Biochemist: The target is an AAA+ ATPase domain-containing protein: MKILNQNGEIMSEESKINRAPRLAIIAGATGTGKSTLAHMVAHELDFSRCVSTDTIREVLRCNIGINESPALHRSSYSKGETGDPVNDWLDASEAVEKGVDAVIDRARAQGVDLVIEGVHVIPKSSWLRDWREAGGRAIGIVATADAENQHREFIMKREESTYRGSSRYVLAFDRIRAIQRAIMERGRVAGWVRIDPLLHDDPLLRIRQNLE

The starting minibinder is: GDDDDDDDDEFIRNMNEEGLKKLFKSKWEERKAVFEDIKAEYYKEHGDKKISEEDFKKLYEKMKEHFKKAFLKKVEEYGTPEQAELAKEYMKEI

Here is the predicted structure of the unmutated complex.
Amino acid sequence: MKILNQNGEIMSEESKINRAPRLAIIAGATGTGKSTLAHMVAHELDFSRCVSTDTIREVLRCNIGINESPALHRSSYSKGETGDPVNDWLDASEAVEKGVDAVIDRARAQGVDLVIEGVHVIPKSSWLRDWREAGGRAIGIVATADAENQHREFIMKREESTYRGSSRYVLAFDRIRAIQRAIMERGRVAGWVRIDPLLHDDPLLRIRQNLE
Amino acid sequence: GDDDDDDDDEFIRNMNEEGLKKLFKSKWEERKAVFEDIKAEYYKEHGDKKISEEDFKKLYEKMKEHFKKAFLKKVEEYGTPEQAELAKEYMKEI
């Protein structure tokens, strides 16, 4: 037997006992705690699907060569075609966006919970709107490292954990900060929730409230 | 790459064999799921006019080889030489 929920979605008899499907999209620059926050969401709120835009990028670049898309074959914080940190980040993110769309669209069509995070998320309202129009609950999050010293310390600690002594993030720190500012501004315009995972005692409270 | 999804990468060196194998399998399953999402969306938009099922099989094998190289590189960067040898063994299982 099929019935519709209040948002027009087809529901099985078993699913009418369950909550509407949930979407959590987490944008943020390198070193803001996005991956940790996404894992907390998946584990504590019982999301069955958790996806990184880095994974999406890796899948896309397998069949799109560097000549076709140079931006797909470099990190988002590395110097790109323009040399400007924000424009180079936008180019890298736009190269991945079709894959981000595909993952979100499939989860929406399947009616499953999804948390998706990454630097390649350019905040916009349409993902949240489309999910809600399909009858689900959605939140957009901008993960920020508000304190510059704390952000630098987090990135330095990450570099110290490498076996071979990589320093790529420390060398790009100023570019990473510029990208964070751009993500924050776009998130503000799109109405996304700003969270500093490095400082908040309970970052899940706001997330839980927006998804229940 | 830009590795924001690898907070657990900082802990690779401290993982035992069981933990490392679970990380490997988890990352591989995510790669497979993303590939299938992209393939399905492609067929919705275009059918198979440019990329046939047989061509997607070739892309899948290429993605598998790319994943193996990327995972090993990550273990070489964050893990120990012994863990890198274990990763090579896990790669034979996929």

Structural biologist: Nothing here is measured; the structures and all effects on binding are computed predictions.

Biochemist: Take D6L with E10I. The binder's loop Asp6 grazes target Ser35, and its helix 1 Glu10 rests against target Arg158. Better binder, worse, or equivalent?

Structural biologist: Predicted worse. Leu6 finds no lasting partner, and Ile10 only brushes target Arg158 and Ser161. Losing negative charge near that arginine may be the cost.

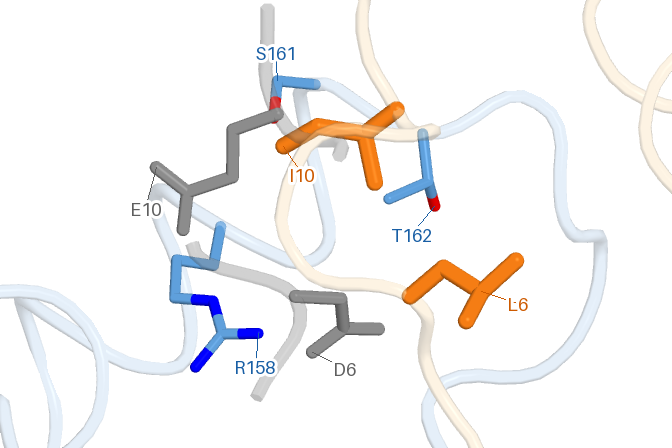
D6L and E10I, old side chains gray and new orange, with target Arg158, Ser161 and Thr162 in blue. Each close-up shows one of several predicted models, with close polar atoms joined by dashes; the description keeps to bonds found in a majority of the models.

Biochemist: D4K with E76D? Binder loop Asp4 forms salt bridges with target Lys34 and Arg158; Glu76, in helix 3, grazes target Tyr163. Stronger, weaker, or no change?

Structural biologist: Weaker, as modelled. The binder shifts, and its Asp76 has no stable contact. Lys4 pairs with target Glu159 but sits near Arg158, which probably repels it.

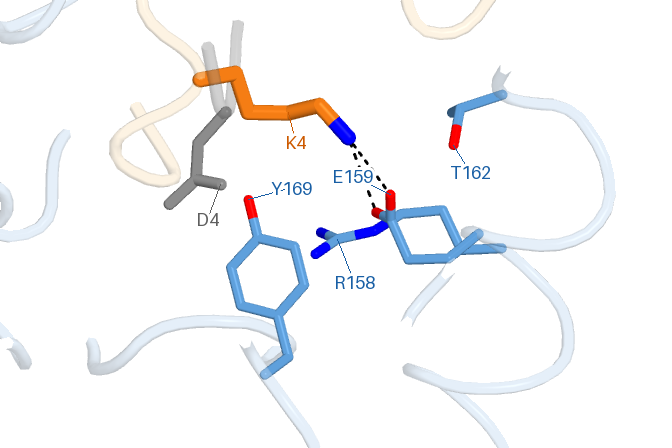
D4K with target Arg158 and Glu159.

Biochemist: How do R13E and M63D change binding? Binder Arg13, in helix 1, skims target Ser161 through Tyr163; Met63, in helix 3, lies against target Val59 and Cys62.

Structural biologist: They sharply erode predicted binding, leaving no reliable pose. Putting a charge against that nonpolar patch is a plausible cause, though neither substitution is tested alone.

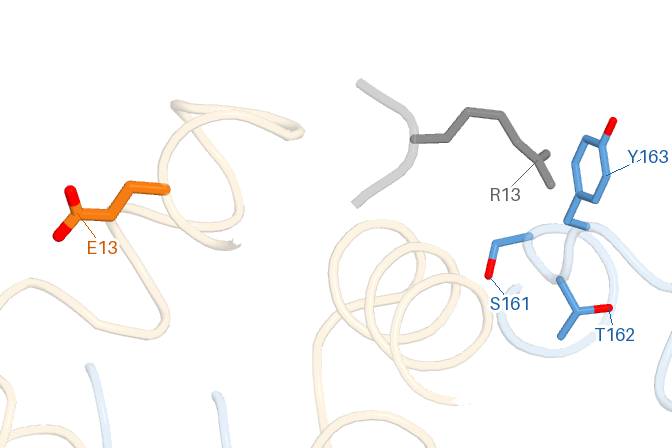
R13E with target Ser161, Thr162 and Tyr163.

Biochemist: Evaluate D4T with E77K. Binder Asp4 has those salt bridges; Glu77, in helix 3, contacts target Thr162 and Tyr163 and pairs with Arg168.

Structural biologist: A worse binder, by prediction. Thr4 merely grazes target Asp54, and Lys77 target Thr162 and Arg164. The lost salt bridges likely matter.

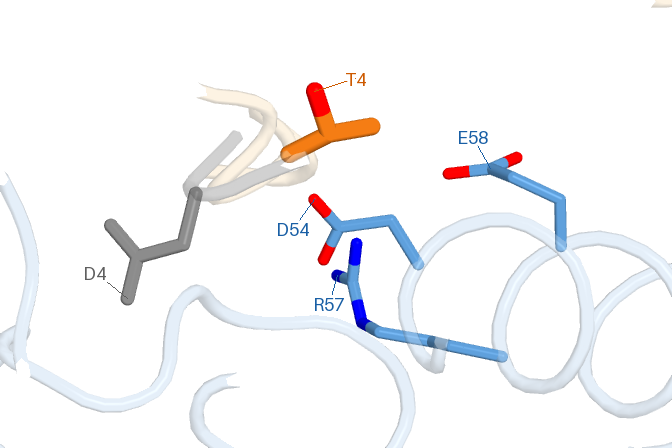
D4T with target Asp54, Arg57 and Glu58.

Biochemist: Where does I38M with Y78N fall? Binder Ile38, in helix 2, meets target Leu60; Tyr78, in helix 3, meets target Thr162.

Structural biologist: Far weaker in the prediction, with no dependable placement. Altered shape at 38 or the missing ring at 78 could spoil the packing.

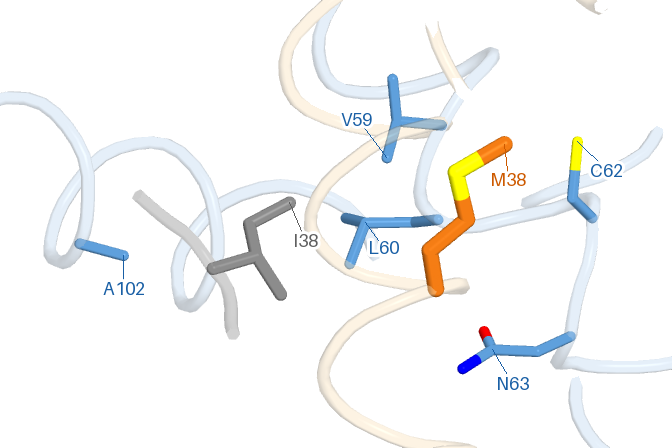
I38M with target Val59, Leu60 and Ala102.

Biochemist: What do D4M and E76Y do? Again, binder Asp4 pairs with target Lys34 and Arg158, and Glu76 skims target Tyr163.

Structural biologist: They severely erode computed binding, and no trustworthy pose emerges. Every variant replacing Asp4 fares worse, suggesting its charge matters, although each carries a second substitution.

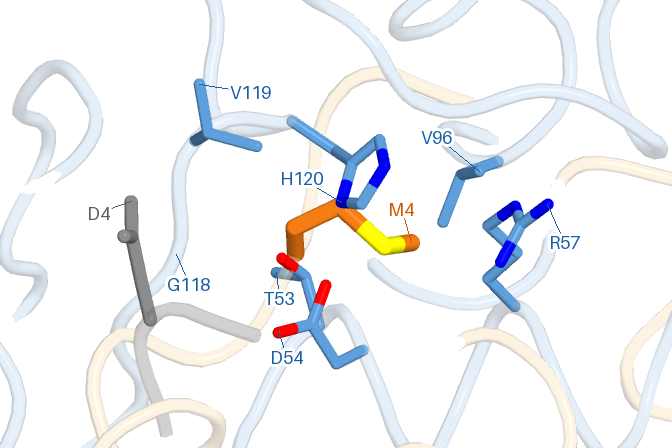
D4M with target Asp54, Arg57 and His120.

Biochemist: Evaluate D5E with E10R. Binder loop Asp5 lies near the like-charged target Asp54, and Glu10 against target Arg158.

Structural biologist: Predicted much worse. Arg10 might repel that arginine, but there is no credible pose to check.

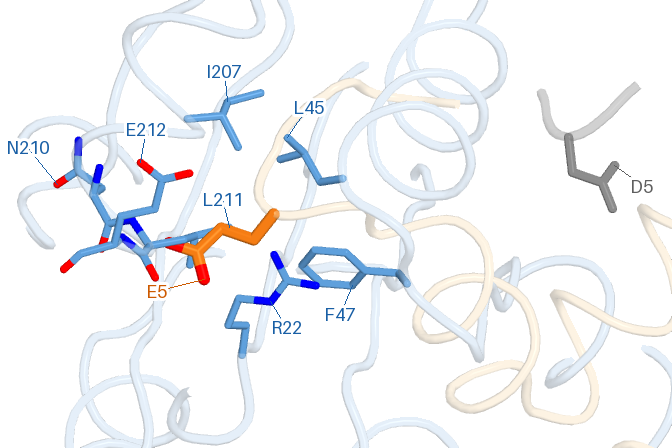
D5E with target Arg22, Leu45 and Phe47.

Biochemist: E30K with I38A, both in helix 2? Binder Glu30 hydrogen-bonds to target Thr55 and the Ser52 backbone; Ile38 touches target Leu60. Stronger, weaker, or unchanged?

Structural biologist: Much weaker, as computed, without a settled pose. Lysine cannot accept those hydrogen bonds and alanine offers less nonpolar surface; either could be responsible.

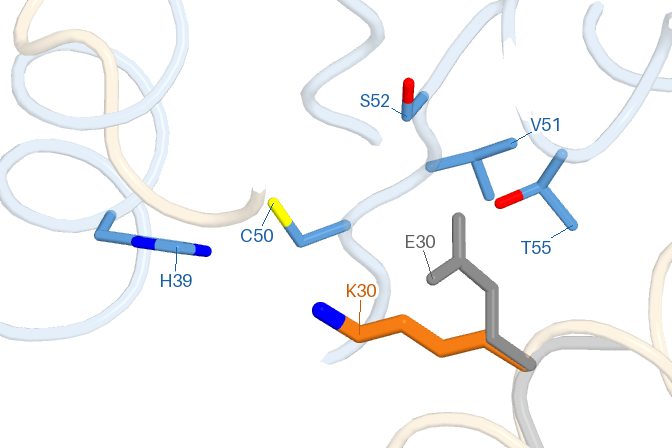
E30K with target Val51, Ser52 and Thr55.

Biochemist: How about the effect of D5E with D7N? In the binder's loop, Asp5 neighbours target Asp54, and Asp7 hydrogen-bonds to target Thr36.

Structural biologist: It erodes predicted binding. Glu5 brushes target Thr30, Asp54 and Arg158, while Asn7 hardly reaches Thr36. A neutral amide probably holds that site less well than a carboxylate.

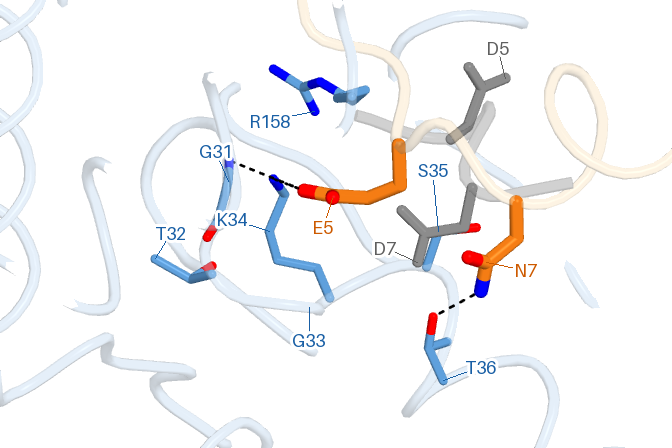
D5E and D7N with target Ser35, Thr36 and Arg158.

Biochemist: Evaluate D37Y with Y78Q. Binder Asp37, in helix 2, rests on target Val103 and Arg106, and Tyr78 on target Thr162.

Structural biologist: Predicted worse, so the starting design remains the incumbent. Both positions keep those contacts, and Tyr37 adds hydrogen bonds to target Arg49 and Gln110. But the binder shifts and its Asp7 releases target Thr36, perhaps outweighing the gains.

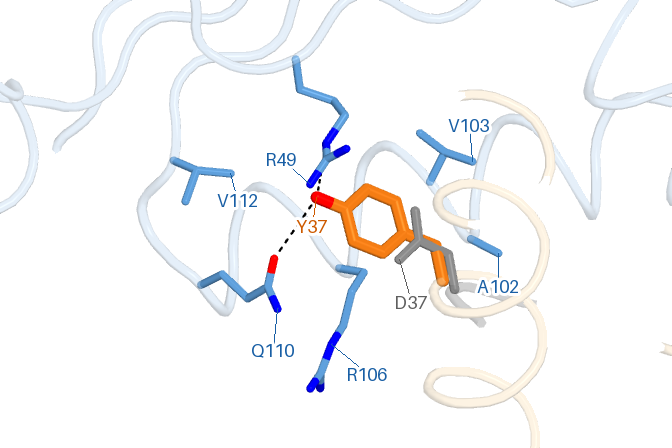
D37Y with target Arg49, Val103, Arg106 and Gln110.

Biochemist: Where does A33D with E41M belong? In binder helix 2, Ala33 has no regular partner; Glu41 touches target Ala102, near Asp105.

Structural biologist: Stronger, as modelled, and it becomes the incumbent. Asp33 grazes target Arg49, Met41 lies against target Asp101 and Ala102, and binder Glu45 gains a salt bridge to target Lys98. Relieving repulsion from Asp105 may help, though the substitutions' effects cannot be separated.

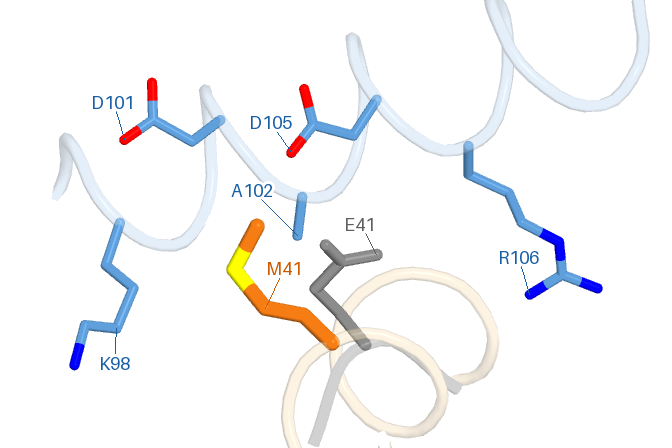
E41M with target Lys98, Asp101, Ala102 and Asp105.

Biochemist: What do V34I and E45Q do? In helix 2, binder Val34 nestles among target Thr55, Ile56, Val59 and Val103; Glu45 has that salt bridge.

Structural biologist: They leave predicted binding about as is, so the incumbent stays. Ile34 also reaches target Val51, while Gln45 loses the bridge. Gain and loss may cancel.

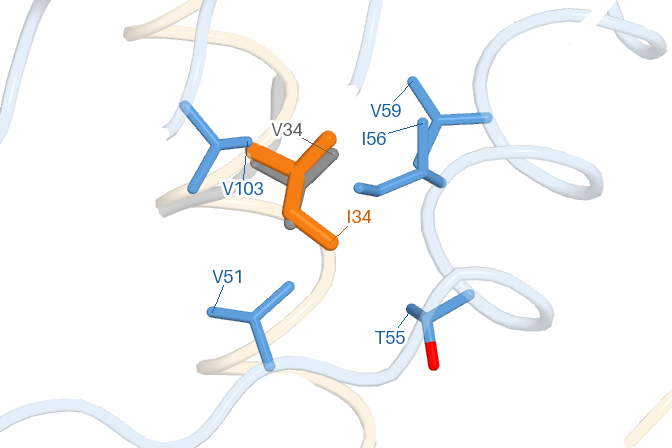
V34I with target Val51, Ile56, Val59 and Val103.

Biochemist: Evaluate E76H with E77L. The incumbent's Glu76 skims target Tyr163; its Glu77 touches target Thr162 and pairs with Arg164.

Structural biologist: Roughly equivalent by prediction, and not kept. His76 still skims Tyr163, and Leu77 makes a backbone hydrogen bond with that target residue. The salt bridge at 77 seems dispensable.

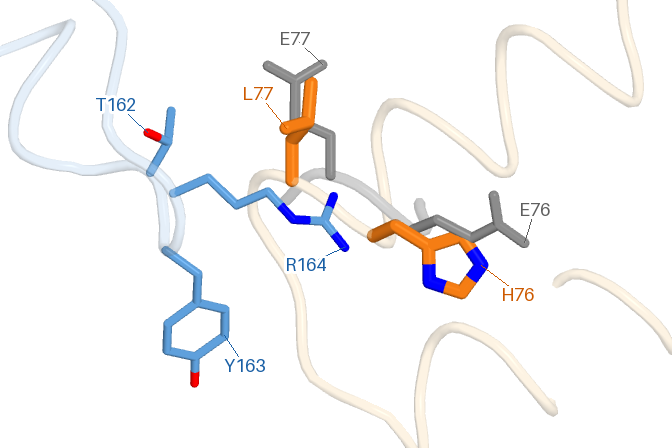
E76H and E77L with target Thr162, Tyr163 and Arg164.

Biochemist: D7E with E45D? Binder Asp7 now hydrogen-bonds to target Ser35 and Thr36 and pairs with Arg158; Glu45 pairs with target Lys98. Stronger, weaker, or no change?

Structural biologist: Essentially no predicted change; the incumbent stands. Glu7 trades target Thr36 for Gly33 but holds Ser35. Both salt bridges survive, so preserving charge may suffice.

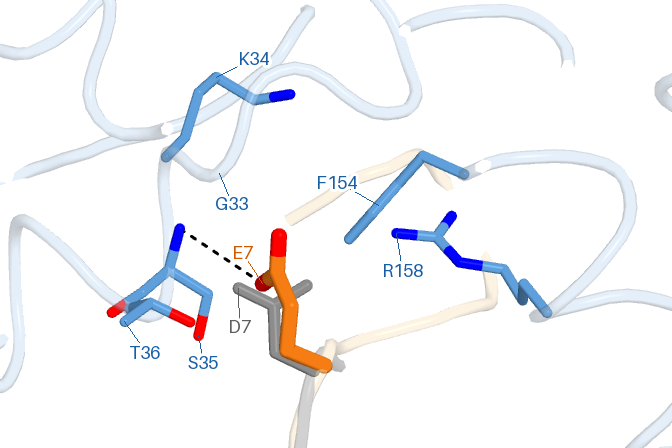
D7E with target Gly33, Ser35, Thr36 and Arg158.

Biochemist: How do D3E and E77K change binding? Binder loop Asp3 lies along target Ser75, Ser76 and Tyr77, near Asp54; Glu77 pairs with target Arg164.

Structural biologist: They boost predicted binding and are kept. Glu3 additionally reaches target Val119 and hydrogen-bonds to His120; its extra length may also ease repulsion from Asp54. Lys77 loses the bridge but still touches target Thr162. E77K also appears in a weaker variant, which points toward Glu3 without isolating it.

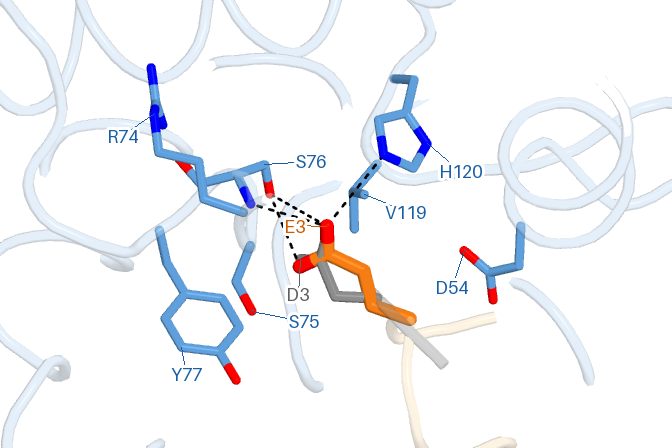
D3E with target Asp54, Ser76, Val119 and His120.

Biochemist: Which design is best overall?

Structural biologist: The one carrying D3E, A33D, E41M and E77K, predicted to bind far better than the start: GDEDDDDDDEFIRNMNEEGLKKLFKSKWEERKDVFEDIKAMYYKEHGDKKISEEDFKKLYEKMKEHFKKAFLKKVEKYGTPEQAELAKEYMKEI

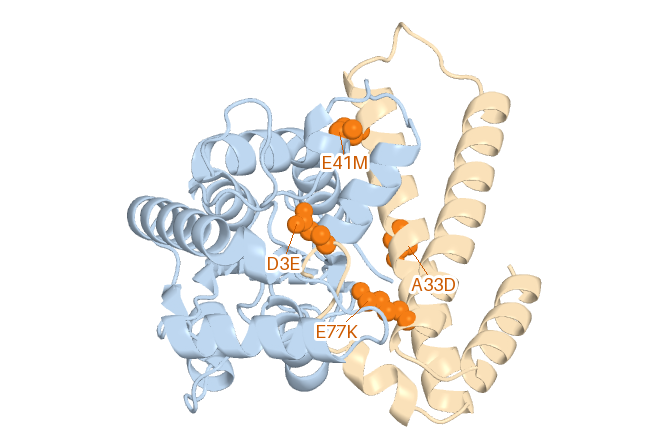
The final complex, target pale blue and binder pale orange, with side chains that differ from the start as orange spheres.

Biochemist: So what does this target want from a binder?

Structural biologist: The predictions favor an acidic N-terminal loop. In the final complex, binder Asp2 pairs with target Lys34 and Arg158, Glu3 reaches target Ser76 and His120, Asp4 now pairs with target Arg168, and Asp7 holds target Ser35, Thr36 and Arg158.

Along the binder's helix 2, they favor a hydrogen-bond acceptor at 30, nonpolar side chains at 34, 35 and 38 around target Val59, and an uncharged one such as methionine at 41. Acids suit 37, facing target Arg49 and Arg106, and 45, facing target Lys98. In helix 3, binder His66 bonds to target Glu58 and Tyr78 rests on target Thr162, while 76 and 77 look tolerant.

They disfavor stripping acids from the loop, placing positive charge near target Arg158, and disturbing the nonpolar packing at binder positions 38 and 63. Since the substitutions all come in pairs, each of these preferences is an inference.